# Shaping a minibinder for a DUF1525 protein

The target is a DUF1525 domain-containing protein from Pseudomonadaceae. Its site combines largely hydrophobic helical surfaces with scattered charges and neighboring loops.

Target sequence: MNMNLIRNLCMALLIGVNTAHATNEPEVLLFTDRANEFIDNGGYPVIYLDEVLHLEEQLTQAISHFDLSEHMDAATVDAVRNQLSQVMDKQALMDAYAGLSLAWSLNITHVPAIVTRFPGERPLVSYGEYSVPESLGRVRN

The binder has 66 residues, arranged as an N-terminal loop and three helices.

Starting sequence: MNKKDIRKLVSSEPVIKLLFAMVILDVPDITPEELKDFKKKLKDNPDDLTAEKFKEILKEVKEKYK

A model of the two together, with the target as the first chain:
Amino acid sequence: MNMNLIRNLCMALLIGVNTAHATNEPEVLLFTDRANEFIDNGGYPVIYLDEVLHLEEQLTQAISHFDLSEHMDAATVDAVRNQLSQVMDKQALMDAYAGLSLAWSLNITHVPAIVTRFPGERPLVSYGEYSVPESLGRVRN
Amino acid sequence: MNKKDIRKLVSSEPVIKLLFAMVILDVPDITPEELKDFKKKLKDNPDDLTAEKFKEILKEVKEKYK
Repeated sequence: MNMNLIRNLCMALLIGVNTAHATNEPEVLLFTDRANEFIDNGGYPVIYLDEVLHLEEQLTQAISHFDLSEHMDAATVDAVRNQLSQVMDKQALMDAYAGLSLAWSLNITHVPAIVTRFPGERPLVSYGEYSVPESLGRVRN
Repeated sequence: MNKKDIRKLVSSEPVIKLLFAMVILDVPDITPEELKDFKKKLKDNPDDLTAEKFKEILKEVKEKYK
């Protein structure tokens, strides 16, 4: 599925007067790994930082027998593409990498992590909390 | 997972391999020469290989060979 469509819906359809009145709602980002599942994610999507490792393992199993060295040719690239298209989800690869890249850009140091950003403010990060509704109650002060 | 694990992962061979696969899937007309150059550019930029940097490198490669 195309991630740009979701982003365009949010930007194109919600820039009107109604979003001005709702601008006090914070952005919430959730980061963790499979060893530290949230007990209650509050309905927010969870970004799993270890997903890239799981997808890379599948990738290696799928293509380790192809020669992707300096000697690779167009026929080999086409064969790899066909194999990857059958066994890998391109959007899942992109999402997993984007999640890790975002965590790094936000300087996430531990999981689970709850990042809350109110409009016009710096992100606030809470670590070691497994219930998002309880954490959000404390942040709003 | 802690900050050392996250930092190590962002700059790791697994991530570079995953990015290589994404380019093969996302750019159907990419040539072996473009792929080799892309792989080299990824390895020459080992730190802070963010989504933004990845997109910049891919754009640079496509412009070079067109």

All structures and binding effects here come from a computational model, with nothing measured. Each candidate is built from and compared with the parent sequence, the best design so far.

## The first helix and the N-terminal loop

The first candidate is L18I+D26N. Binder Leu18 rests against target Val52 and Leu93, while binder Asp26 forms a salt bridge with target Lys90. The paired change is predicted to help binding, and both substitutions enter the parent sequence. Ile18 keeps target Leu93 and exchanges Val52 for Leu55 and Glu56; Asn26 touches Lys90 without the charge pairing. Isoleucine branches closer to the backbone and may fit this surface better, though neither change is tested alone.

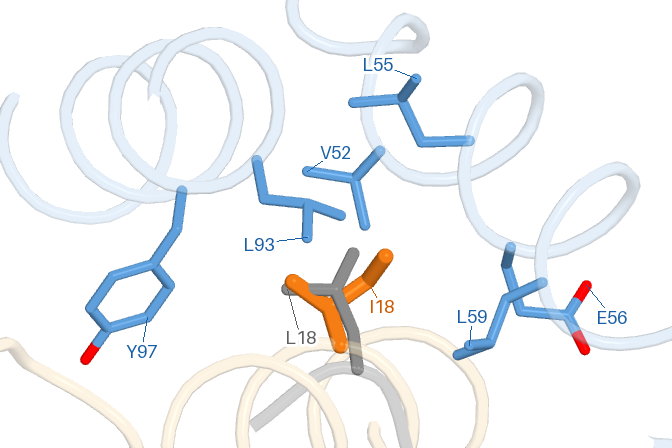
L18I near target Val52, Leu55, Glu56 and Leu93, with the old side chain gray, the new one orange and target residues blue. Throughout, dashed lines are the polar contacts of just the one model drawn; some don't hold up in repeat predictions, and the text doesn't count them.

In K3P+V15R, binder Lys3 starts against target His110, and binder Val15 against target Tyr97. Binding-wise, the variant is predicted to be severely impaired, and it is dropped. Pro3 adds target Tyr127 and Gly128, while Arg15 moves to target Leu100 and Trp104. Binder Leu49 also loses its backbone hydrogen bond to Tyr97. A long, charged side chain may disrupt this hydrophobic patch.

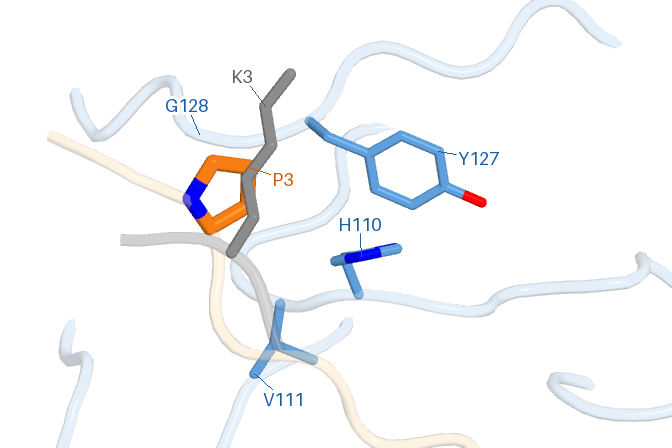
K3P beside target His110, Val111, Tyr127 and Gly128.

L25F+F54W enlarges binder Leu25, which meets target Leu84, Ser85 and Lys90, and binder Phe54, which grazes target Tyr97. The model reports greatly impaired binding, so the parent sequence stands. Phe25 adds target Met88 and Leu93, and Trp54 settles on Tyr97, but binder residues 6 and 36 lose hydrogen bonds. The larger rings may gain local contact at the expense of the overall fit.

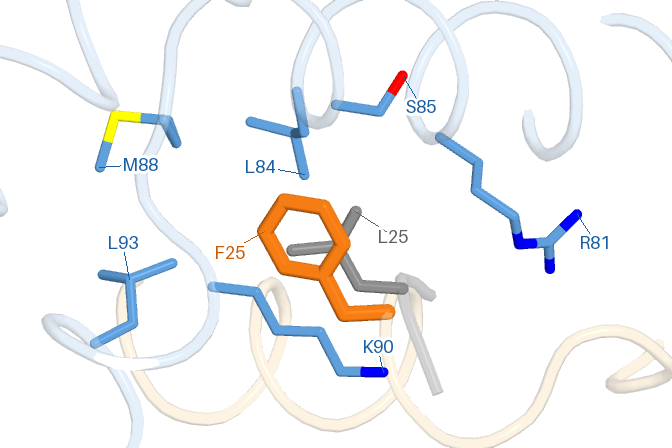
L25F among target Leu84, Ser85, Met88, Lys90 and Leu93.

L9M+L19E replaces binder Leu9, next to target Asp33, and binder Leu19, on target Tyr97. This variant is predicted to be a much weaker binder than the parent sequence and is set aside. Met9 lies against target Leu53. Glu19 still touches Tyr97 but sits near target Glu56, so repulsion between like charges is a plausible contributor.

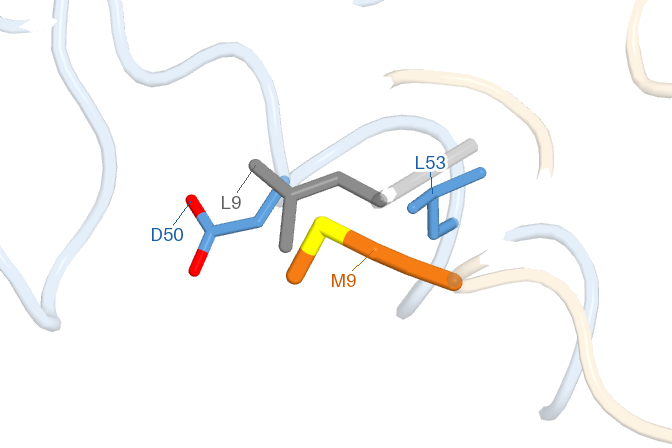
L9M near target Asp50 and Leu53, with the old binder overlaid on the new pose.

Next comes I6V+E52Y. Binder Ile6 contacts target Leu49, Ile108, Thr109 and His110, pairing backbones with Thr109; binder Glu52 only brushes target Ser105. The changes leave the modelled hold on the target far looser, and neither is kept. Val6 retains only Leu49 and Thr109, without the backbone hydrogen bond, and Tyr52 finds no stable partner. Valine may be too short to anchor the loop.

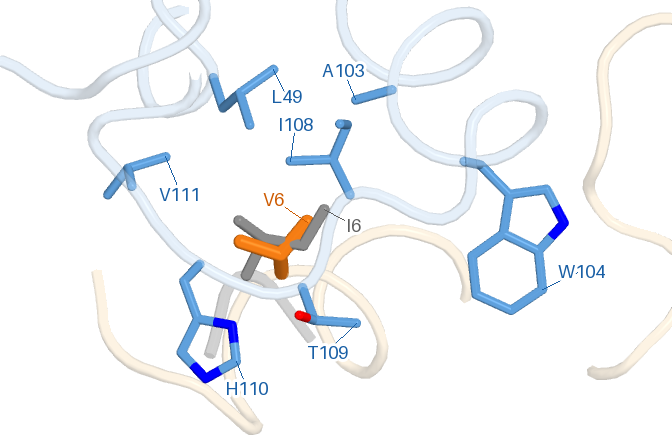
I6V beside target Leu49, Ile108, Thr109 and His110.

D5L+L9F alters binder Asp5, in slight contact with target Thr109 and His110, and binder Leu9, against target Asp33. In this model, the pair appears to leave the binder much worse at binding, so it is discarded. Leu5 meets target Ile108 and Thr109, while Phe9 meets target Asp33, Leu49 and Asp50 and pairs backbones with Leu53. The binder sits differently, suggesting that the added hydrophobic bulk favors another arrangement.

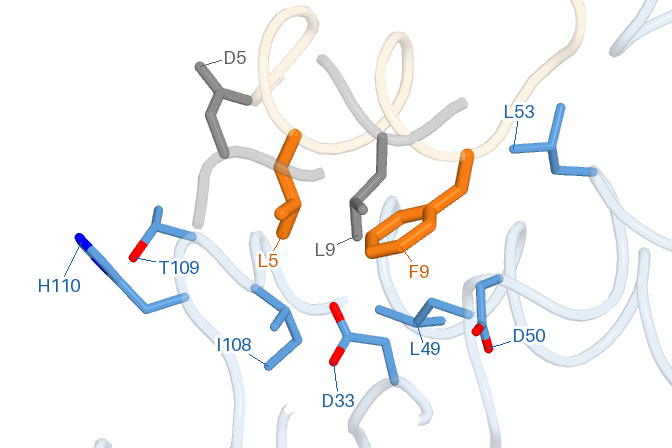
D5L+L9F with target Asp33, Leu49, Asp50, Leu53, Ile108 and Thr109.

## The second helix and outlying positions

In K36E+K55Q, binder Lys36 initially touches target Glu70 and Met72 and hydrogen-bonds to the Glu70 backbone; binder Lys55 has no lasting contact. The double change is expected to hurt binding badly and is not retained. Glu36 touches target His71 instead, and binder Pro32 and Leu35 lose Met72. Glutamate cannot donate lysine's hydrogen bond, which may loosen the second helix.

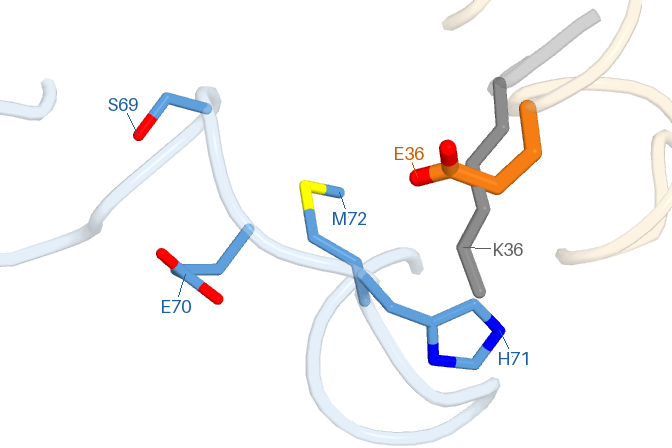
K36E beside target Ser69, Glu70, His71 and Met72.

K4W+K55W replaces binder Lys4, which skims target Asp33, Asn36 and residues 109 to 111, along with the unengaged binder Lys55. In predicted binding, this variant is impaired, and the parent sequence stays. Trp4 hydrogen-bonds to target Asp33, gains packing and pairs backbones with target Thr109, while Trp55 reaches target Met3. Binder Ile6 loses its own bond to Thr109, so the new contacts may displace a more useful anchor.

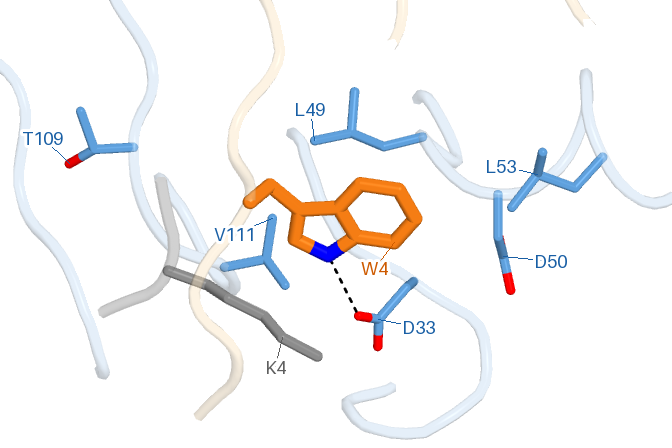
K4W near target Asp33, Leu49, Thr109 and Val111, with the old binder overlaid on the new pose.

R7K+P32K changes binder Arg7, at the edge of target Trp104, and binder Pro32, nestled among target Met72, Asp73, Ala74 and Val77. The model's verdict is sharply impaired binding, and the pair is dropped. Lys7 rests on Trp104, but Lys32 keeps only Asp73 and the binder shifts. A flexible, charged chain probably substitutes poorly for proline's compact ring here.

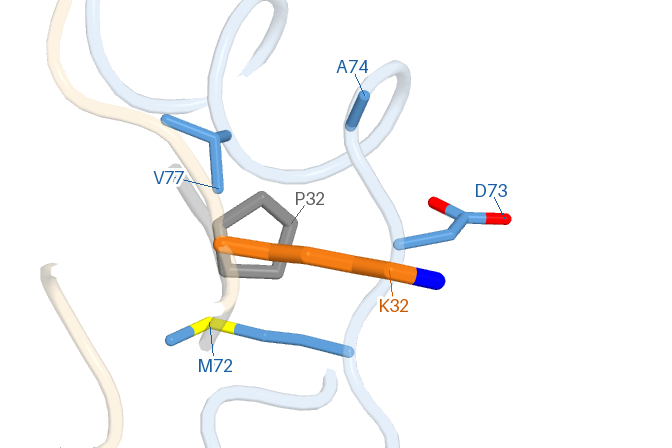
P32K against target Met72, Asp73, Ala74 and Val77.

## Along the first helix

P14S+N26D replaces binder Pro14, on target Leu53 and Glu56, and reverts binder Asn26, on target Lys90. The variant's predicted binding is about the same as that of the parent sequence, which remains in place. Ser14 keeps only Glu56, while Asp26 restores the salt bridge. Both effects may be small, or they may cancel.

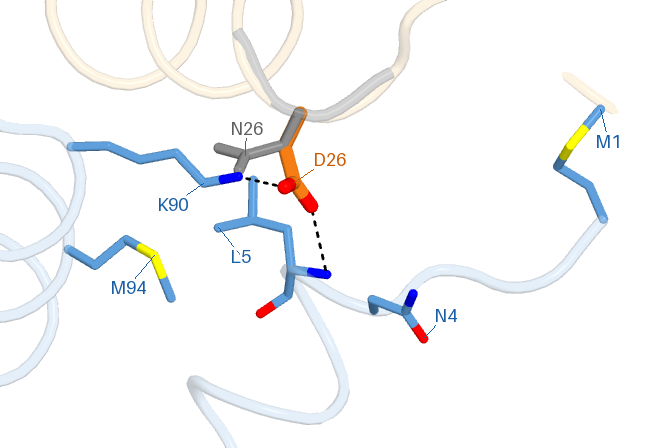
N26D near target Lys90 and Met94.

In I18F+L58F, binder Ile18 begins against target Leu55, Glu56 and Leu93, while binder Leu58 has no consistent target contact. The pair leaves the computed hold much looser and is rejected. Phe18 meets target Val52, Leu55, Leu59 and Leu93, and Phe58 remains unengaged. Binder Val15 and Leu49 lose contacts with target Tyr97, suggesting that the added bulk unsettles neighboring packing.

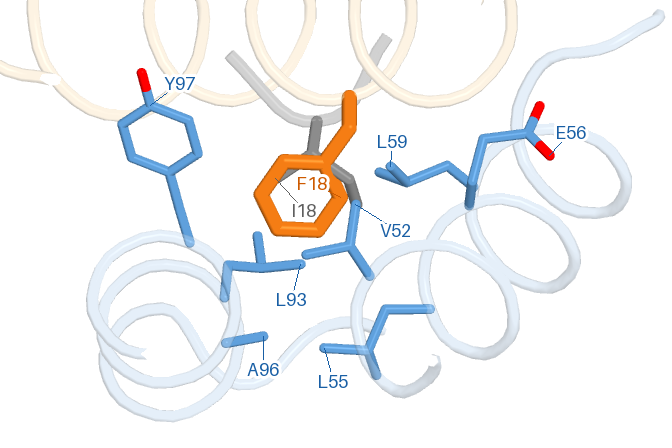
I18F among target Val52, Leu55, Glu56, Leu59, Leu93 and Tyr97.

I24R+N26S changes binder Ile24, which touches target Val80 and Arg81 and bonds to the latter through its backbone, and binder Asn26, beside target Lys90. In this model, the binder appears far worse at binding, and neither change is kept. Its placement is too uncertain to assign new contacts. Arginine might be repelled by target Arg81.

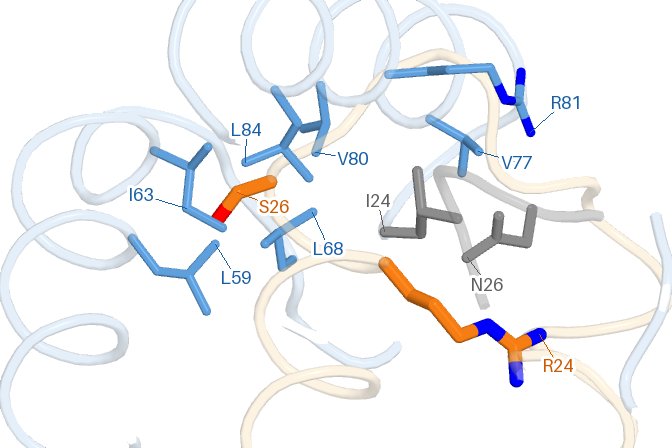
I24R+N26S overlaid on the earlier design's pose, near target Val77, Val80, Arg81 and Leu84.

L9R+K17P replaces binder Leu9, against target Asp33, and binder Lys17, which forms a salt bridge with target Glu56. The change is predicted to hurt binding greatly and is discarded. No reliable bound arrangement emerges. Proline removes the positive charge and could distort the helix, although Arg9 may also contribute.

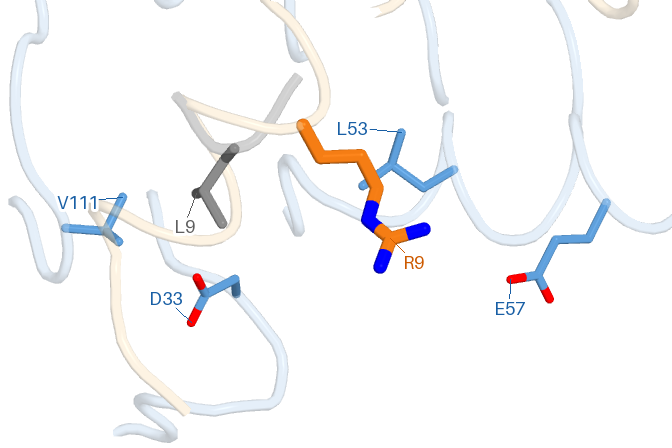
L9R overlaid on the earlier design's pose, near target Asp33, Leu53, Glu57 and Val111.

## Hydrophobic contacts across the site

M22Q+L35Y alters binder Met22, on target Leu93, Met94 and Tyr97, and binder Leu35, on target Met72 and Val77. Binding-wise, the variant is computed to be heavily impaired, so the parent sequence stands. The model cannot place it with confidence. Both changes bring polar groups to largely nonpolar surfaces, where shedding water is likely to be costly.

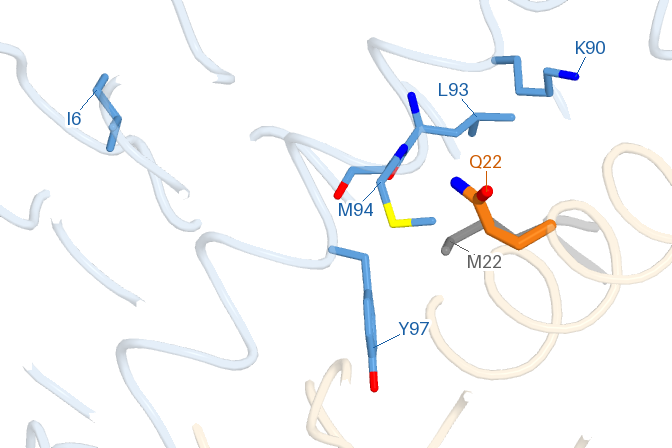
M22Q beside target Leu93, Met94 and Tyr97.

In F20W+T50V, binder Phe20 starts on target Leu68 and Met72; binder Thr50 touches target Trp104 and bonds through its backbone to target Tyr97. The changes leave the predicted hold looser and are not adopted. Trp20 meets target Ile63, Leu68 and Val80, while Val50 keeps the hydrogen bond and leans on Tyr97. The binder shifts and its Leu35 loses Met72, perhaps to accommodate the larger ring.

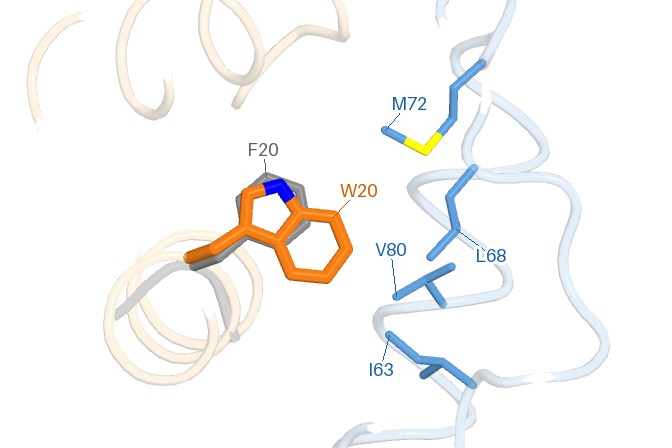
F20W among target Ile63, Leu68, Met72 and Val80.

I6L+M22I changes binder Ile6, against target Leu49, Ile108, Thr109 and His110, and binder Met22, against target Leu93, Met94 and Tyr97. This variant is predicted to be a stronger binder than the parent sequence, and both changes are kept. Leu6 gives up His110 but preserves the rest, including the backbone bond to Thr109, and Ile22 retains methionine's partners. The contacts alone do not explain the gain.

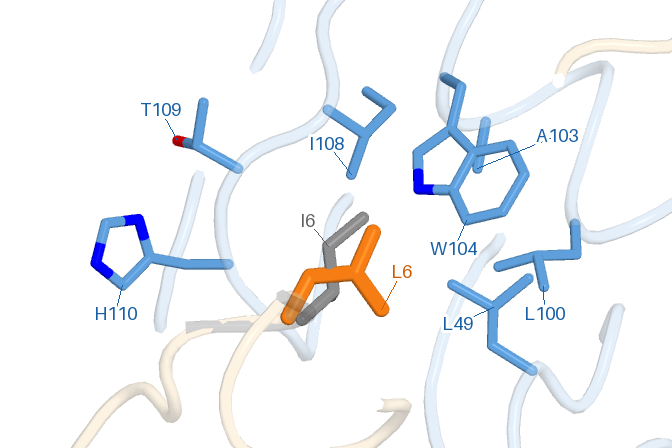
I6L beside target Leu49, Ile108, Thr109 and His110.

## The whole interface

The best design overall carries I6L+L18I+M22I+D26N. It is predicted to bind far better than the start, with a confidently modelled interface.

Final sequence: MNKKDLRKLVSSEPVIKILFAIVILNVPDITPEELKDFKKKLKDNPDDLTAEKFKEILKEVKEKYK

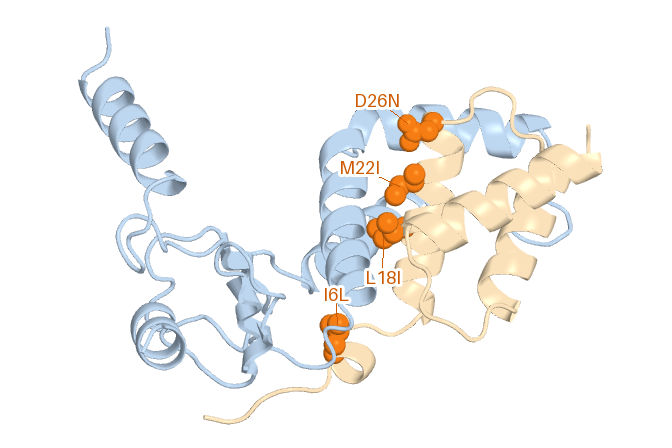
The final complex, with the target pale blue, the binder pale orange and side chains that differ from the start as orange spheres.

Because changes come in pairs, preferences at single positions remain inferences. The predictions favor a first helix with medium-sized aliphatic side chains: binder Val15, Ile18, Leu19 and Ile22 around target Leu93 and Tyr97, and binder Ile24 and Leu25 near target Arg81 and Leu84. They favor keeping binder Lys17 opposite target Glu56, whereas the salt bridge to target Lys90 appears dispensable.

On the flanks, they favor binder Leu6 with its backbone paired to target Thr109, compact nonpolar binder Pro32 and Leu35 over target Met72 and Val77, and binder Lys36 donating a hydrogen bond to the backbone of target Glu70. The backbone of binder residues 49 to 51 further secures target Tyr97.

The predictions disfavor charged or polar groups at the binder's hydrophobic contacts, bulkier aromatics at its positions 4, 18, 20 and 25, and proline in place of its Lys17. Every candidate replacing binder Leu9 also fares much worse. Overall, they favor modest reshaping of existing hydrophobic contacts while the backbone hydrogen bonds stay intact.